The target was a DUF86 domain-containing protein from Paenibacillaceae.

Target sequence: MSDEVVKDLNDNQQSRELFMYFGLAVYYSQALEQQLANLIMLMKLSQGEMVSEQQFTEQFQRKLSSSLGQLVNEIGHHFSFSDEETAQLKALWKQRNYIVHDYFKKRIHDTFNVDGRMIMITELQEFSSQAQKLEERLQSYTKELYDNI

Starting minibinder sequence: MRRFYALSPEEISRLIALVRKAMKELGEGSLTVFAGVFAKAFNIVSWSNDLSEEEVEELVRELVREFKEKKERRR

Predicted complex (target, then binder):
Amino acid sequence: MSDEVVKDLNDNQQSRELFMYFGLAVYYSQALEQQLANLIMLMKLSQGEMVSEQQFTEQFQRKLSSSLGQLVNEIGHHFSFSDEETAQLKALWKQRNYIVHDYFKKRIHDTFNVDGRMIMITELQEFSSQAQKLEERLQSYTKELYDNI
Amino acid sequence: MRRFYALSPEEISRLIALVRKAMKELGEGSLTVFAGVFAKAFNIVSWSNDLSEEEVEELVRELVREFKEKKERRR
Repeated sequence: MSDEVVKDLNDNQQSRELFMYFGLAVYYSQALEQQLANLIMLMKLSQGEMVSEQQFTEQFQRKLSSSLGQLVNEIGHHFSFSDEETAQLKALWKQRNYIVHDYFKKRIHDTFNVDGRMIMITELQEFSSQAQKLEERLQSYTKELYDNI
Repeated sequence: MRRFYALSPEEISRLIALVRKAMKELGEGSLTVFAGVFAKAFNIVSWSNDLSEEEVEELVRELVREFKEKKERRR
């Protein structure tokens, strides 16, 4: 197989990997949003803010349709995060908006070469790792609430 | 890789119906049990690779028993 054919196959593979990591970044941001919504609802239940099954289910569905920014703003009324956790949530909120709304608009020229694609892949992997770690920490908080209800 | 699955409004409504059914069958009516069972089942189903409807129903029934027993132990 010629060197040119091998290079073309590697470029195509790396381009597919870039879009895969973009998808994973969006995927893990949605998992974080869902865990925030779950935590908010469990905190509101524990604080006596629910009076009926219907109220609980209606609010739960509304939270699942809320943006990450809305959820980050609301959770602060119900749960005391450390200063570090708060900064992590806000940083992830800003980066998520960039990835979803502007990423390819501003990074399109980086997709044309190996170095640019590797920088983008690294960025997306770092975001996904941070979102996963924070989602997992929030999951441990919801487990504590389940166990104490 | 752990698979996240966002439930549709219809799937959420069916889960709510399953929780109600299980609670009625087991003689439980409290909001606390309903909300705890639903929130825990919802989280499990969202991460459990497309459980069948029968498997979700069994999960919900087990969770109702769990939360009912936990409530009784607090007395």

All structures were predicted, and every effect on binding was judged from those models rather than measured.

## Mutant 1: L31->P

Applied to the starting design, the first parent, L31->P was predicted to disfavor binding heavily. L31, in the binder's second helix, had rested against target residues L45, M50, V51 and S52. With proline there, the binder could not be placed reliably on the target. Proline has less reach than leucine and can strain a helix, and either could have contributed.

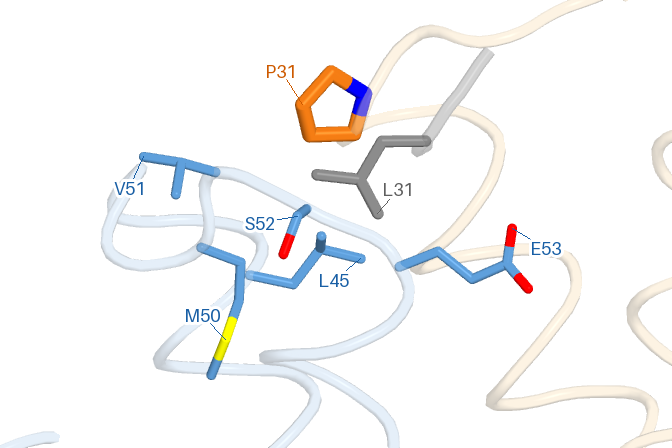
L31->P laid onto the parent's pose near target L45 and M50 to E53, with the old side chain gray, the new one orange and target residues blue. In every panel, a dashed line is a polar contact in that particular model; a bond that most other predictions lack is treated as absent in the text.

## Mutant 2: K70->F

The K70->F mutant was modelled as a much weaker binder than the parent. K70, in the binder's third helix, had donated a hydrogen bond to the backbone of target Y146. A phenylalanine side chain cannot do that, which may explain why no convincing complex emerged.

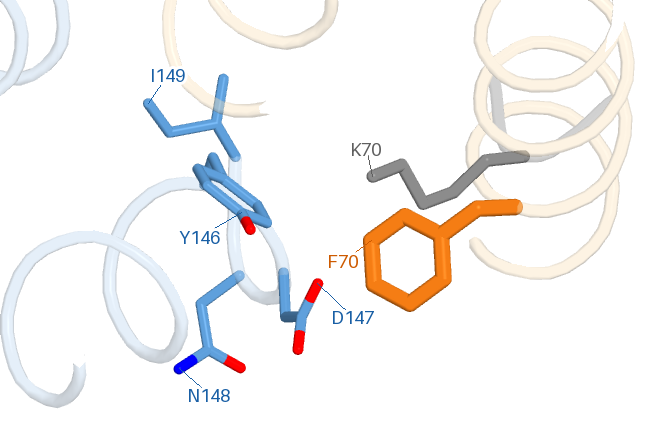
K70->F beside target Y146, D147, N148 and I149.

## Mutant 3: Y5->R

Next came Y5->R, which enhanced predicted binding and was carried forward. In the binder's opening loop, tyrosine had only grazed target Q34, and arginine grazed both Y27 and Q34. Elsewhere, binder F38 lost its packing against target F56. These contacts do not explain the gain.

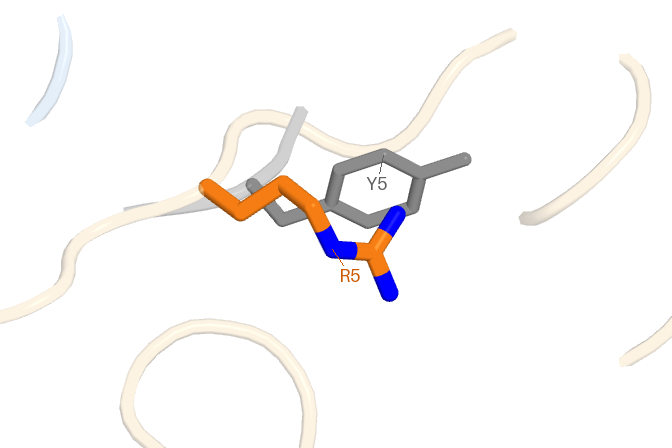
Y5->R, with no target residue near enough to be drawn.

## Mutant 4: S13->Q

For S13->Q, expected binding was on par with the parent's, and the edit was not kept. Serine and glutamine alike just brushed target Q61 from the binder's first helix, so the longer side chain added little. Binder I12 also slipped off target L64, with no clear net cost.

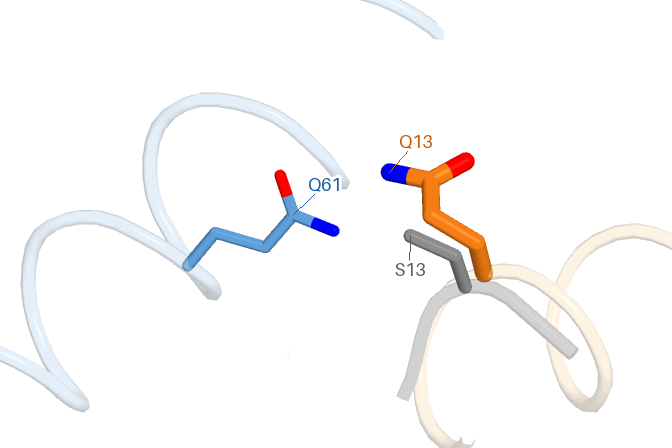
S13->Q next to target Q61.

## Mutant 5: I16->F

The I16->F mutant was predicted to engage the target more strongly and became the parent. Isoleucine in the first helix had packed against target T57, while phenylalanine reached F56 and F60 as well. The larger ring probably suited these aromatic neighbors by covering more nonpolar surface. Binder S13 also gained a hydrogen bond to target Q61, although binder I12 and R20 lost packing against target Q61 and E53, respectively.

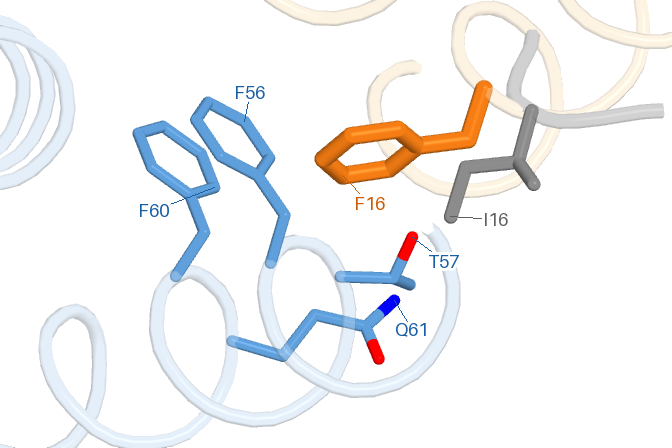
I16->F among target F56, T57, F60 and Q61.

## Mutant 6: A39->G

Introduced into this parent, A39->G strongly disfavored binding in the prediction. Alanine in the second helix had sat against target L42 and made a backbone hydrogen bond to target N38. Glycine only skimmed N38 and Y146. Removing the methyl group likely left a gap and made the helix more flexible.

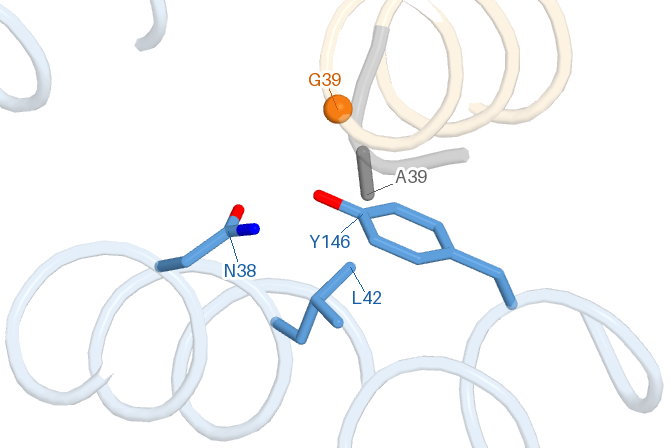
A39->G with target N38, L42 and Y146.

## Mutant 7: R5->L

R5->L gave a far weaker predicted binder than the parent. Arginine by now lay against target Y27, and leucine did too. Farther away, binder F38 regained target F56, but hydrogen bonds vanished from binder S13 to target Q61 and from binder K70 to the backbone of target D147. Arginine had outperformed both tyrosine and leucine, so its charge may matter, though the local contacts do not show why.

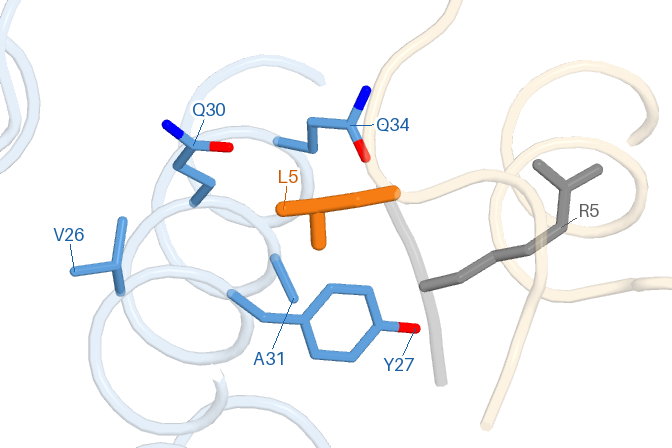
R5->L near target Y27, Q30, A31 and Q34.

## Mutant 8: R3->I

The next edit, R3->I, sharply diminished predicted binding, leaving no dependable model of the complex. R3 in the binder's opening loop had made no consistent contact with the target, so no lost contact accounts for the result.

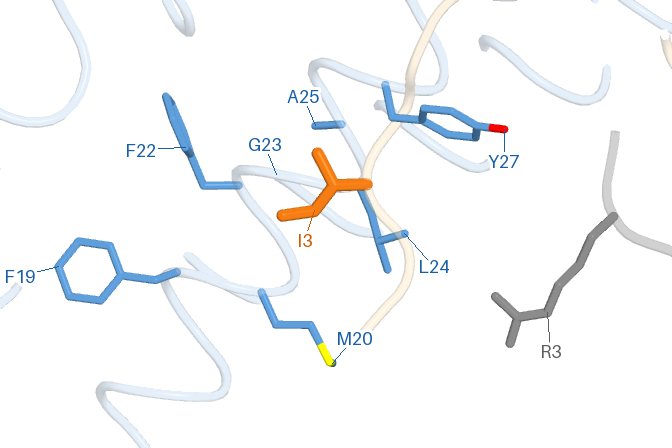
R3->I laid onto the parent's pose near target M20, G23, L24 and Y27.

## Mutant 9: A6->S + G36->L

With A6->S + G36->L, binding was expected to be stronger than the parent's, and both edits were kept. Loop position 6 stayed at the fringe of the interface. In the second helix, glycine had hardly reached target Y146 and I149, whereas leucine settled against both and against L45, which binder L31 gave up.

Binder F38 also recovered target F56, binder A39 gained a backbone hydrogen bond to target Y146, and binder K70 formed a salt bridge with target D147. Filling a hydrophobic space with leucine is a plausible cause, but neither edit was tested alone.

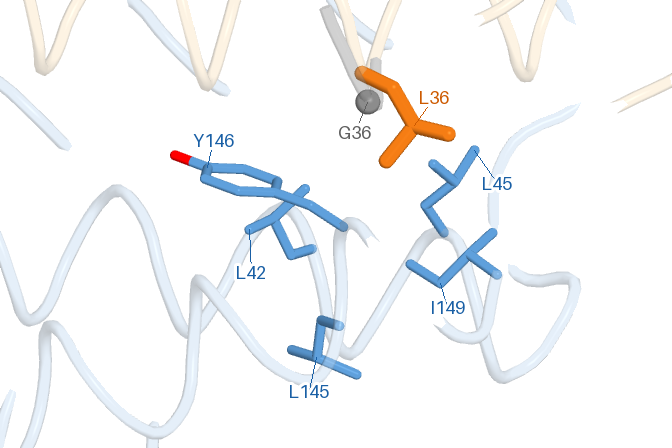
G36->L among target L42, L45, L145, Y146 and I149.

## Mutant 10: W47->K

In the models, the W47->K mutant engaged the target far less strongly than the parent did. Tryptophan in the second helix had leaned on target A31 and E135, and lysine replaced that packing with a salt bridge to E135. Binder F4 also shifted from target Y27 and Q30 toward Y28, Q132 and E135, losing its backbone hydrogen bond to Y27. A charge pair was apparently a poor substitute for the broad ring, which may also have helped position the loop.

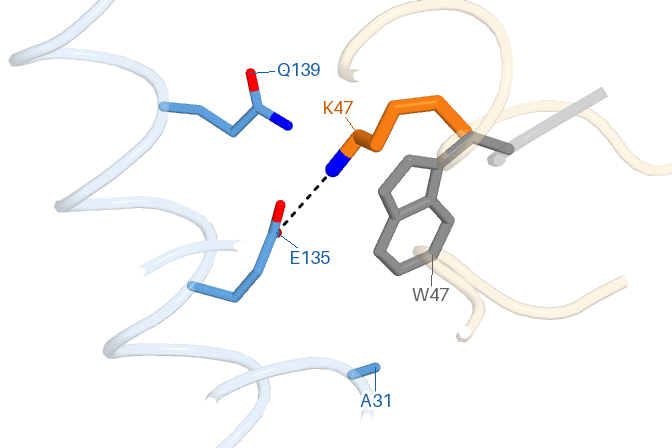
W47->K beside target A31, E135 and Q139.

## Mutant 11: P9->N + F42->W + F67->I

Applied together, P9->N + F42->W + F67->I were computed to be roughly neutral for binding, so the parent stayed. Asparagine in the first helix picked up a faint contact with target Q61. Tryptophan in the second kept phenylalanine's packing against target Q34, F60 and L64 and added N38, while isoleucine in the third lost contact with target Y146.

Binder N43 gained hydrogen bonds to target Q139 and Y146, and binder S46 lost one to target Q34. Gains and losses may have cancelled out.

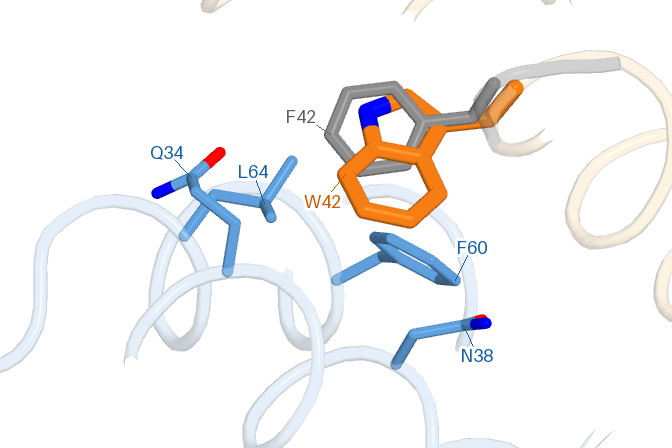
F42->W with target Q34, N38, F60 and L64.

## Mutant 12: A39->S

The A39->S mutant was a stronger predicted binder and took over as parent. Serine preserved alanine's packing against target L42 and its backbone hydrogen bond to target Y146. It added side-chain hydrogen bonds to target N38 and Y146, along with packing against the latter. Taken with the glycine result, this suggests a site that needs a small side chain and rewards a hydroxyl.

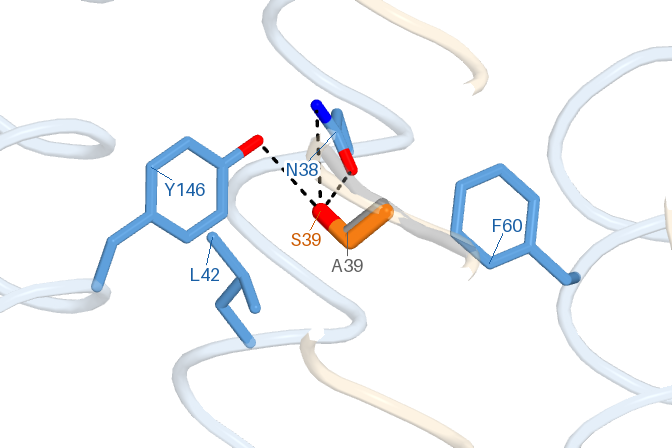
A39->S among target N38, L42, F60 and Y146.

## Mutant 13: F34->Y

F34->Y followed, leaving predicted binding essentially unaffected, and was not retained. Both rings reached from the second helix to target E53 and F56. Tyrosine added a hydrogen bond to target T57, but binder R20 lost its own bond to T57 and its salt bridge with E53. The hydroxyl seems to have merely traded polar contacts with a neighbor.

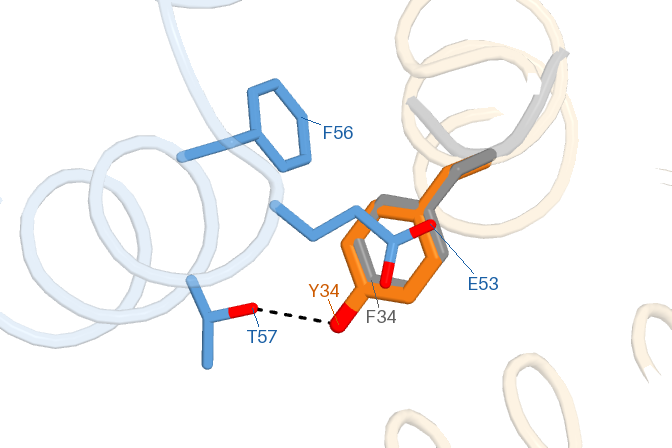
F34->Y next to target E53, F56 and T57.

## Mutant 14: L31->S + F42->V

For L31->S + F42->V, binding was expected to be weaker than the parent's. Serine still touched target M50 and hydrogen-bonded to E53, but gave up leucine's packing against V51, S52 and E53. Valine held on to target F60 and lost Q34 and L64. Binder F16 and F34 both came away from target F56. Shrinking two side chains in the second helix probably cost too much packing, though their shares cannot be separated.

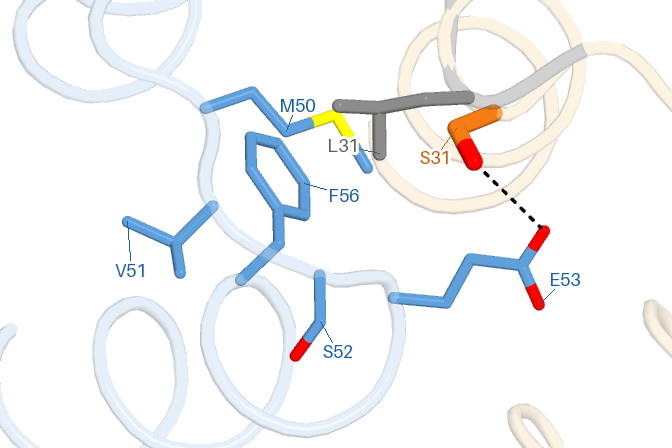
L31->S near target M50, V51, S52, E53 and F56.

## Mutant 15: F34->R

The F34->R mutant was modelled as engaging the target less strongly than the parent did. Arginine formed a salt bridge with target E53 but abandoned F56. Binder R20 also lost its hydrogen bond to target T57, and binder L31 its packing against E53. Since tyrosine had been tolerated, an aromatic ring against F56 appears more useful here than a complementary charge.

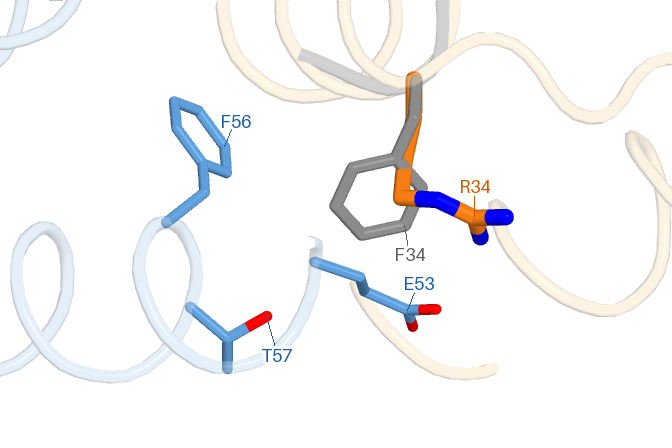
F34->R beside target E53, F56 and T57.

## Mutant 16: F4->W + S6->P + F42->L

Added to the parent, F4->W + S6->P + F42->L favored predicted binding, and all three were kept. Tryptophan retained the loop's backbone hydrogen bond to target Y27 and its packing against Y27, Q30, A31 and Q34, and added a hydrogen bond to Q34. Proline dropped serine's glancing contact with Q34, while leucine covered target Q34, F60 and L64 as phenylalanine had.

Binder R2 gained a salt bridge with target E136, and binder N43 a hydrogen bond to target Y146. Tryptophan's ring NH and a loop stiffened by proline could both have helped, but no edit was isolated.

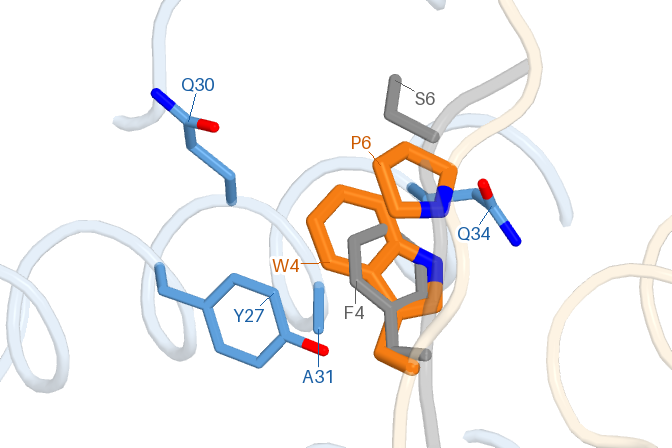
F4->W + S6->P with target Y27, Q30, A31 and Q34.

## The final design

Mutant 16 was the best overall, with predicted binding far stronger than the starting design's. Relative to the start, it carried F4->W + Y5->R + A6->P + I16->F + G36->L + A39->S + F42->L.

Final sequence: MRRWRPLSPEEISRLFALVRKAMKELGEGSLTVFALVFSKALNIVSWSNDLSEEEVEELVRELVREFKEKKERRR

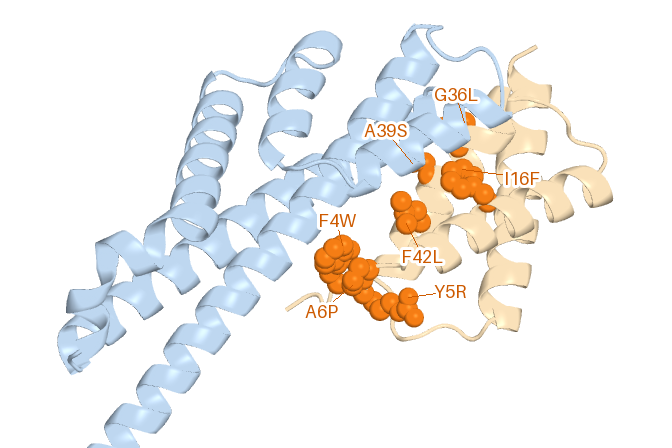
The final complex, with the target pale blue, the binder pale orange and side chains that differ from the start as orange spheres.

## What this target wants

The predictions favored broad hydrophobic coverage of the target's helices. On the binder, that meant aromatic rings at 16 and 34 against target F56, leucine at 31 against the target's M50 to S52 loop, and tryptophan at 47 against target A31 and E135. Combined edits also supported, less directly, tryptophan at 4, leucine at 36 and a hydrophobic residue larger than valine at 42.

The favored polar residues included serine at 39, bonding to target N38 and Y146, and lysine at 70, reaching the backbone near the end of the target chain. Arginine was preferred at 3 and 5, for reasons the contacts left unclear.

The models argued against proline at 31, glycine at 39 and hydrophobic replacements at 3, 5 or 70. They also penalized giving up a well-packed ring for a salt bridge, at both 34 and 47.